# Meeting a greasy helix and a strand edge on phosphopantetheine adenylyltransferase

How does a small protein hold a surface that is oily in the middle and charged around the rim? The target is phosphopantetheine adenylyltransferase from Anaeromyxobacter dehalogenans, an enzyme of coenzyme A biosynthesis. Its site offers a helix bearing F96, F100 and A103, and a strand running from E114 to M119. Around these lie L28 and charged residues such as R24, D30, E97 and K107. A binder must cover the grease without stranding charge in it, and satisfy the polar rim.

Every structure and binding effect described here is calculated, not measured, and only experiments could confirm it.

Target sequence: MNRAAIYPGSFDPLTNGHLAIIQRGLNLFDRLVVAVANNPQKSPMFTVDERKALIREAVGNDPRVEVDSFDGLMVDYARTRGIPKVLRGLRAVSDFEYEFQLANMNKKLLPEFESVFVMTGEDYFFVSARLVREVAVFGGNVEGLVPPNVLEALQRKLGRPPRT

The starting binder, of 81 residues, lays helix 3 and two strands over this site. It is the first incumbent, the design each mutation must beat.

Starting binder: MVKNIEESIDKYFDEEDVKIVRKLLKEISKSLKKKNYKEVFELLQKLYKLLREKGYDFAIVFDKDENGNPKLDFYMFEKKN

Predicted starting complex, target first:
């Protein structure tokens, strides 16, 4: 009954693709730690605290979801939390090659580490946070690609009033 | 709730579908050993569509066998809807 997993990502910002993976993860695990990866070599649009708040708001008060953040290697975070399972989505062949190589490395670093994948499939059109940021920066409409609170946060960050 | 597919598929699907699923799992294992990731992904899509049609989702767990060879374990669970 204590089946927990970590769902790591940059979530800059959270997208509806991310929410879909969270919901499928909750069908698989009893508890999910949605963990914002802090990468100091990136220039994020949202701070770690902003990203955590947006995730918390989007998932509401669901007690099965914990929102956290971490620095450094995800496998070290997994060890520290005592949760050696990581949830990831698979969208395309290139995702699988990368994720498979990463799973191999993480298991070498922590033998009890498990990488758990779910297929995104054609049922959930993939929406990357990078694409969302690029479209929004150029004034494009990202409604329907992100949760409503994220849409509002993007508009505030970019200094744009809602129009349509 | 969450069931290992190889261990439990007989309880949930008819004989014809069980044969199809087990063939897919064997082909996935073979293609994984050859590092033919395009074929692995295509076979996973076939498995995904079959299980979704019957009301199941699945998860893939990456592991290694006793000899260090790549191994995938498959778990099915109900779609909540």

## The strand at V116 and the L90 to V93 stretch

Binder V61, on strand 1, sits against target V116. What does a much larger aromatic ring do there, in V61F?

Result: predicted affinity increases, and V61F joins the incumbent. F61 still packs against V116, probably covering more of it because the ring is larger and equally greasy. Elsewhere, binder K38 now reaches V93 and Q45 reaches M119.

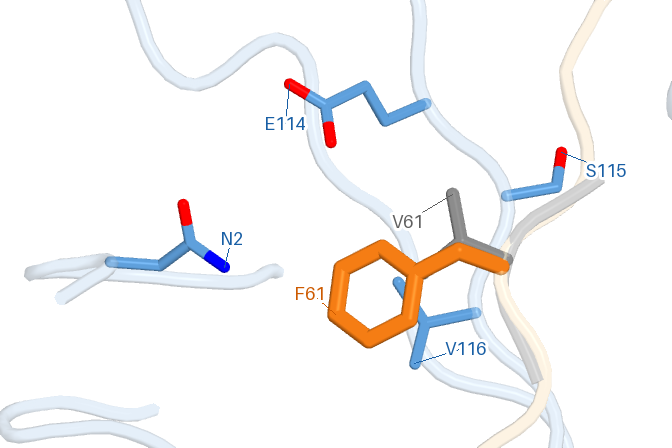
V61F, with the old side chain in gray, the new one in orange and target residues N2, E114, S115 and V116 in blue. The close-ups each come from a single predicted structure, whose polar contacts are dashed; only those that persist from model to model count as bonds in the text.

On helix 3, binder F41 nestles among target L90, R91, A92, V93 and M119. Can an acid hold that place, in F41D?

Result: the calculation disfavors it, and the incumbent stays. D41 makes only slight contact with V93, S94, D95 and F96, and K38 loses V93. A small charged side chain likely cannot replace a broad ring on a mostly greasy surface.

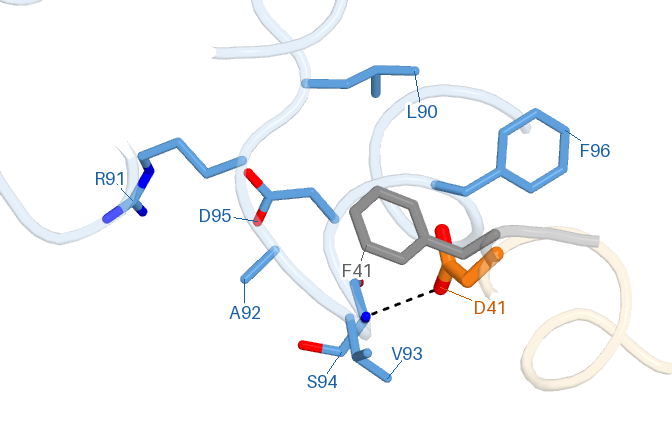
F41D, shown with target residues L90, R91, A92, V93, S94, D95 and F96.

## The N27 and L28 corner, and M119

Two mutations now arrive together. R52Q, at the end of helix 3, removes a charge that pairs with target E122; F77I, on strand 2, trades a ring for a branched chain over N27 and L28. Does the pair matter?

Result: predicted affinity is essentially unchanged, so the incumbent stays. Q52 has no lasting contact with the target, while I77 still covers N27 and L28. Perhaps the corner accepts any sizeable greasy side chain, though the pairing leaves each mutation's own effect unknown.

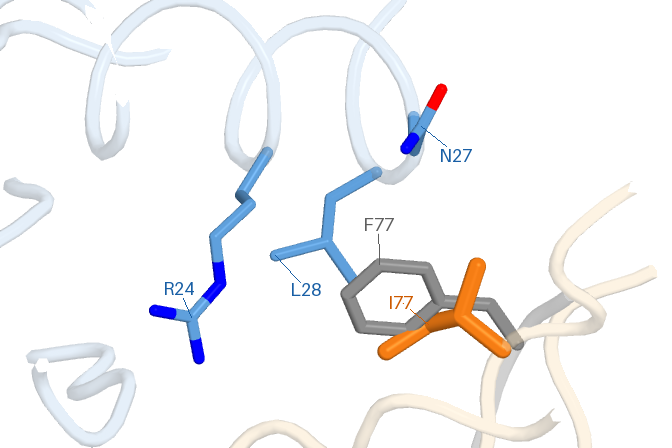
F77I, shown with target residues R24, N27 and L28.

Near the binder's end, loop residue K80 lies against target N27. Is its long, charged side chain needed, or will K80N do?

Result: no real change is predicted, and the incumbent is kept. N80 only grazes N27, so the lysine's contact here seems to be worth little.

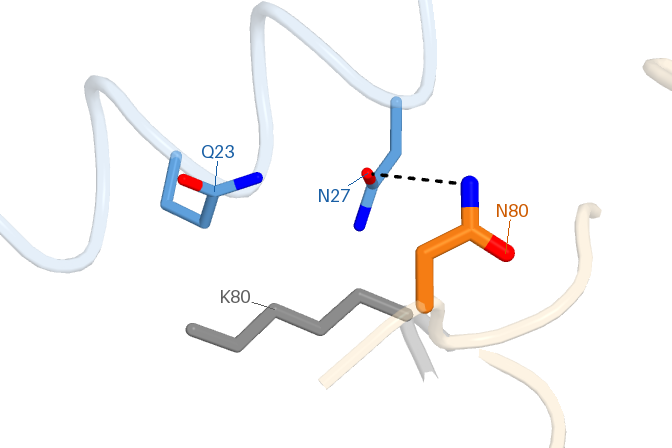
K80N, shown with target residues Q23 and N27.

Q45, on helix 3, touches target M119. Would a greasy partner suit the methionine better, as in Q45L?

Result: the calculation finds the two about equal, and the incumbent stands. L45 packs against M119 just as Q45 does, which may be why little shifts.

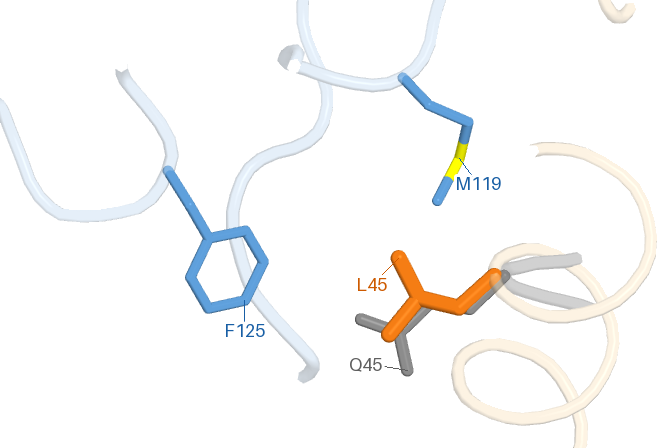
Q45L, shown with target residues M119 and F125.

## Strand 1, from F117 to F100

At the center of strand 1, binder I60 packs on target F117 and pairs with it backbone to backbone. What follows from I60Y, made together with K80T in the loop?

Result: predicted affinity decreases sharply, and the incumbent stays. Y60 keeps the backbone pairing and F117, and adds L90 and F96; T80 still touches N27. K64, however, loses its hydrogen bond to N104. Tyrosine's extra bulk and polar hydroxyl may fit this greasy center poorly, but this step cannot separate the two mutations.

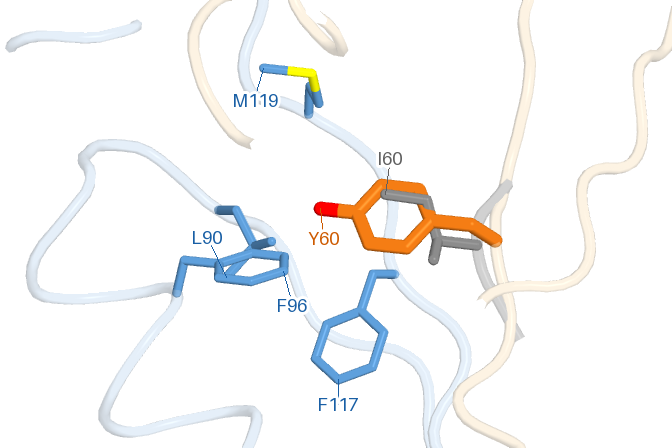
I60Y, shown with target residues L90, F96, F117 and M119.

Next come A59P and F62L, both on strand 1. A59 rests on target L28, and F62 covers F100, A103, N104 and K107. Can the strand take a proline and a smaller greasy side chain at once?

Result: the pair is disfavored by the calculation and is not carried forward. P59 keeps L28, and L62 keeps its backbone bond with S115 but gives up K107. V2 also leaves L28, and K64 loses N104. Leucine's smaller surface may contribute, as may proline's rigidity; the blame cannot be divided.

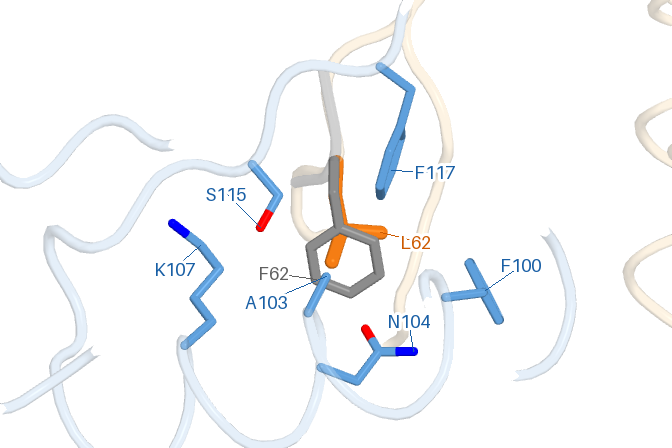
F62L, shown with target residues F100, A103, N104, K107, S115 and F117.

Return to F61, which packs on target V116. What if the side chain there is small and polar, as in F61N?

Result: predicted affinity falls, and the incumbent remains. N61 merely brushes E114 and S115, leaving V116 uncovered. Neighboring F62 loses its backbone bond with S115, and K64 its bond to N104. A polar amide is probably a poor match for valine.

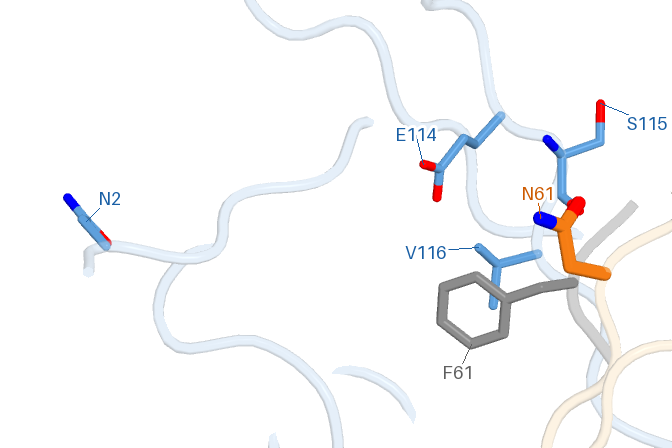
F61N, shown with target residues N2, E114, S115 and V116.

## The F96 helix face and R24

Helix 3 places binder Y37 over target F96, E97 and F100, and L44 over F96 and M119. Does this face need an aromatic ring, or will flexible greasy chains serve, as in Y37L with L44M?

Result: the calculation favors the pair, which becomes part of the incumbent. Both new side chains touch the same target residues as the old ones. Around them, F41 gains F96, I60 gains M119 and Y48 gains a hydrogen bond to R24, while F41 gives up R91 and Y48 gives up G121. Losing a polar hydroxyl near F96 and F100 may help, but neither mutation can claim the gain alone.

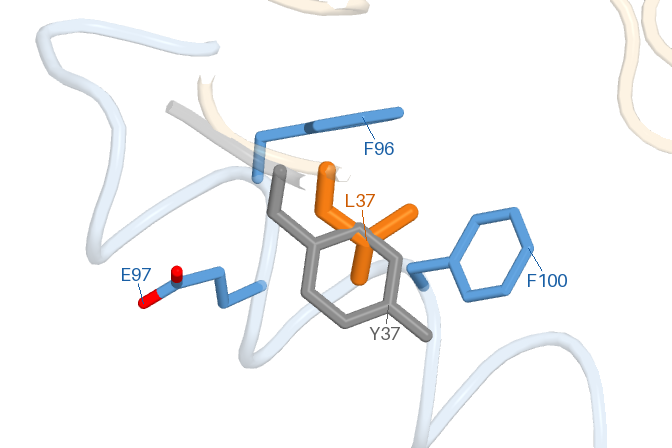
Y37L, shown with target residues F96, E97 and F100.

Binder D57 forms a salt bridge with target R24, and F77 covers N27 and L28. What is left if both shrink, in D57S and F77A?

Result: predicted affinity decreases, and the incumbent holds. S57 and A77 each make only slight contact with N27 and L28. A new salt bridge from K49 to E122 does not make up for this. Lost charge pairing and lost greasy surface are both plausible causes, and the step does not separate them.

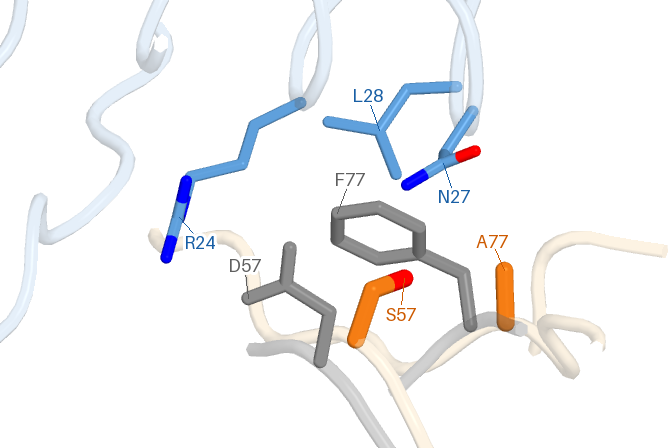
D57S and F77A, shown with target residues R24, N27 and L28.

## The polar rim around N27, and N104

In the current incumbent, K80 is busier: it has a salt bridge with target D30 and hydrogen bonds to L26, N27 and F29. Does K80N cost more now?

Result: predicted affinity stays about level, and the incumbent is unchanged. N80 only skims Q23 and N27. The lysine's richer contacts seem to add little, perhaps because this rim is polar and exposed.

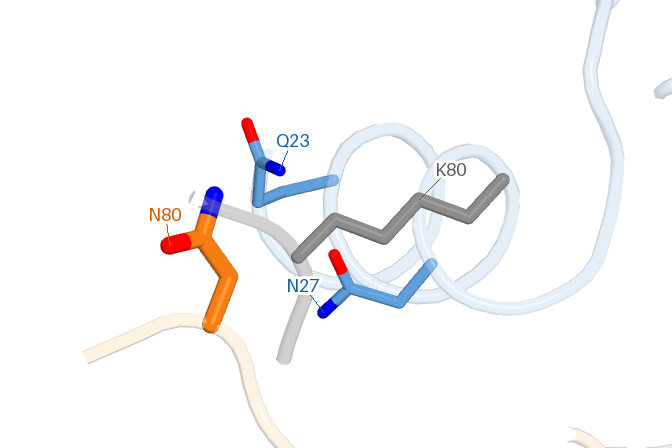
K80N, with the old binder laid onto the new pose and target residues Q23 and N27 drawn.

What if the loop changes at two places, E78D and K80T? E78 barely meets target N27, so the larger question is again K80.

Result: the calculation sees no clear difference, and the incumbent stays. D78 and T80 both touch N27 only lightly. Since K80T is tolerated here, I60Y becomes the likelier culprit in the earlier pair, though the incumbent has changed since then.

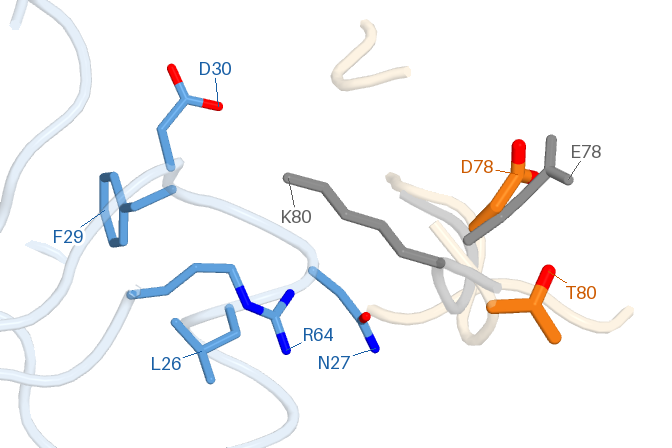
E78D and K80T, shown with target residues L26, N27, F29, D30 and R64.

F62 and F77 now change to other aromatics, F62Y and F77W. Can a hydroxyl find a partner beside target N104, and can a larger ring sit on N27 and L28?

Result: predicted affinity barely moves, and the incumbent is retained. Y62 keeps F62's contacts and adds a hydrogen bond to N104; W77 still covers N27 and L28. K80 loses contacts with N27, which may offset the gain.

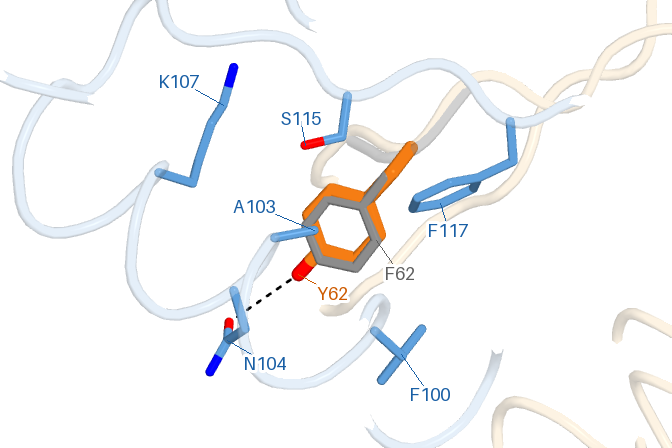
F62Y, shown with target residues F100, A103, N104, K107, S115 and F117.

Does reversing a charge in the loop matter, in K79E?

Result: no meaningful change is predicted, so the incumbent stays. Lysine and glutamate alike make only faint contact with N27, which leaves the charge little to act on.

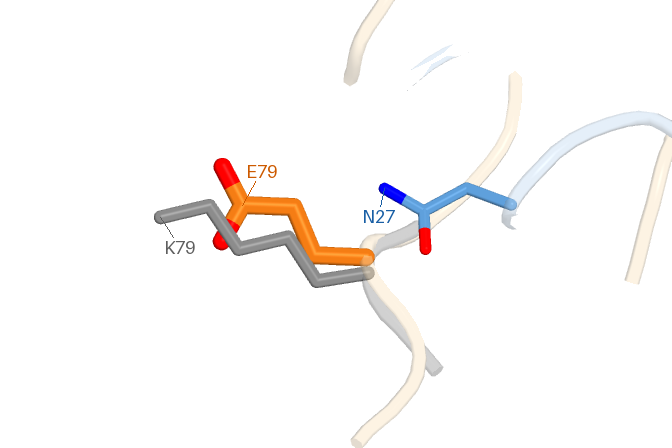
K79E, shown with target residue N27.

## M119 again, and the F96 to F100 face

Q45 has already been tried as leucine. Can the same spot beside target M119 carry a negative charge, in Q45E?

Result: predicted affinity is about the same, and the incumbent stands. E45 still packs on M119, so this position seems indifferent to polarity.

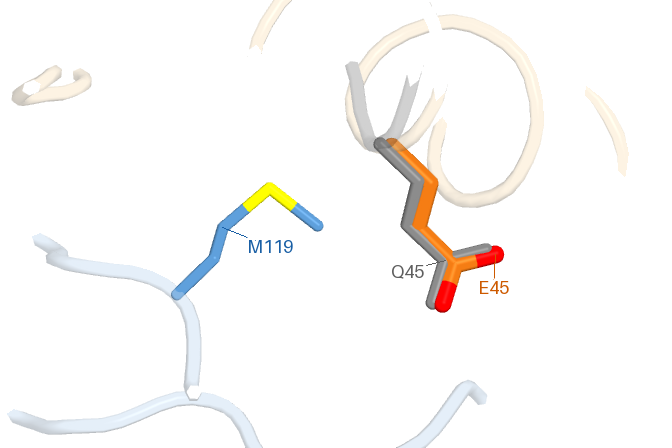
Q45E, shown with target residue M119.

Binder L72, on strand 2, only lightly touches target F96 and F100. Is it therefore free to become charged, in L72E?

Result: the mutation is strongly disfavored, and the incumbent stays. E72 has no lasting contact with the target, Y48 loses its bond to R24, and I60 loses M119. A charge probably sits badly near these phenylalanines, but the contacts alone do not explain so large a drop.

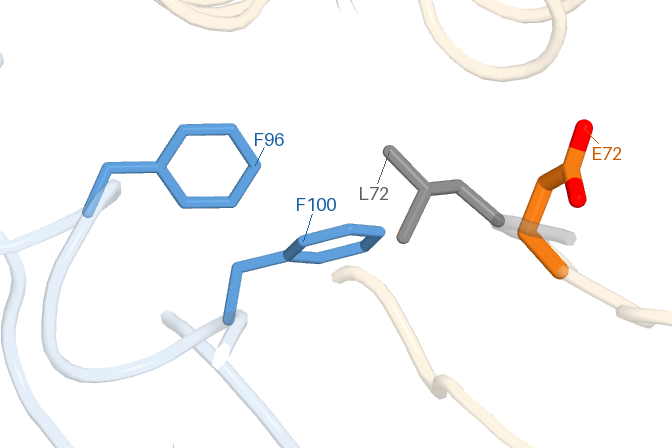
L72E, shown with target residues F96 and F100.

## The design that stands

The best design overall is the starting binder with V61F, Y37L and L44M, and its predicted interface is confident.

Final binder: MVKNIEESIDKYFDEEDVKIVRKLLKEISKSLKKKNLKEVFELMQKLYKLLREKGYDFAIFFDKDENGNPKLDFYMFEKKN

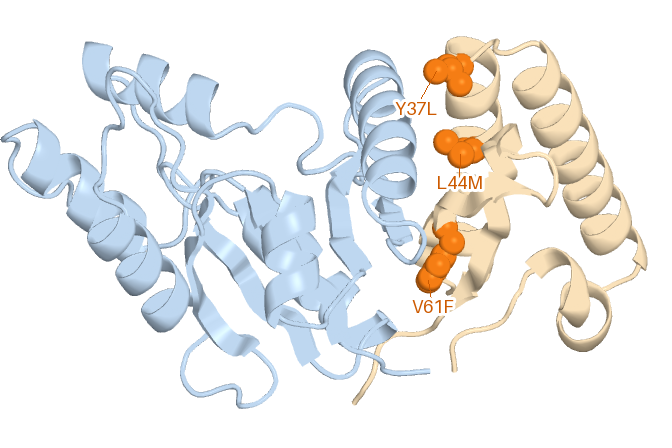
The whole final complex, with the target in pale blue, the binder in pale orange and the side chains that differ from the start as orange spheres.

## What this target wants from a binder

The predictions favor a greasy core. Position 61 does best with a large aromatic against V116, and position 41 wants a ring rather than an acid among L90, A92, V93, F96 and M119. Leucine at 37 and methionine at 44 suit the F96 face as a pair. Position 60 appears to prefer isoleucine to tyrosine, and position 72 should stay greasy even though it hardly touches the target.

At position 62, phenylalanine or tyrosine is the safer choice, since leucine has been tried only beside a proline at 59. Position 77 accepts phenylalanine, isoleucine or tryptophan; alanine looks too small, though it was tried only with the loss of D57. That makes an acid at 57, facing R24, sensible but unproven.

Positions 45, 79 and 80 are forgiving, so they offer room to adjust other properties. What the predictions warn against is placing charge or small polar groups where the target shows grease, and trimming the side chains that cover it.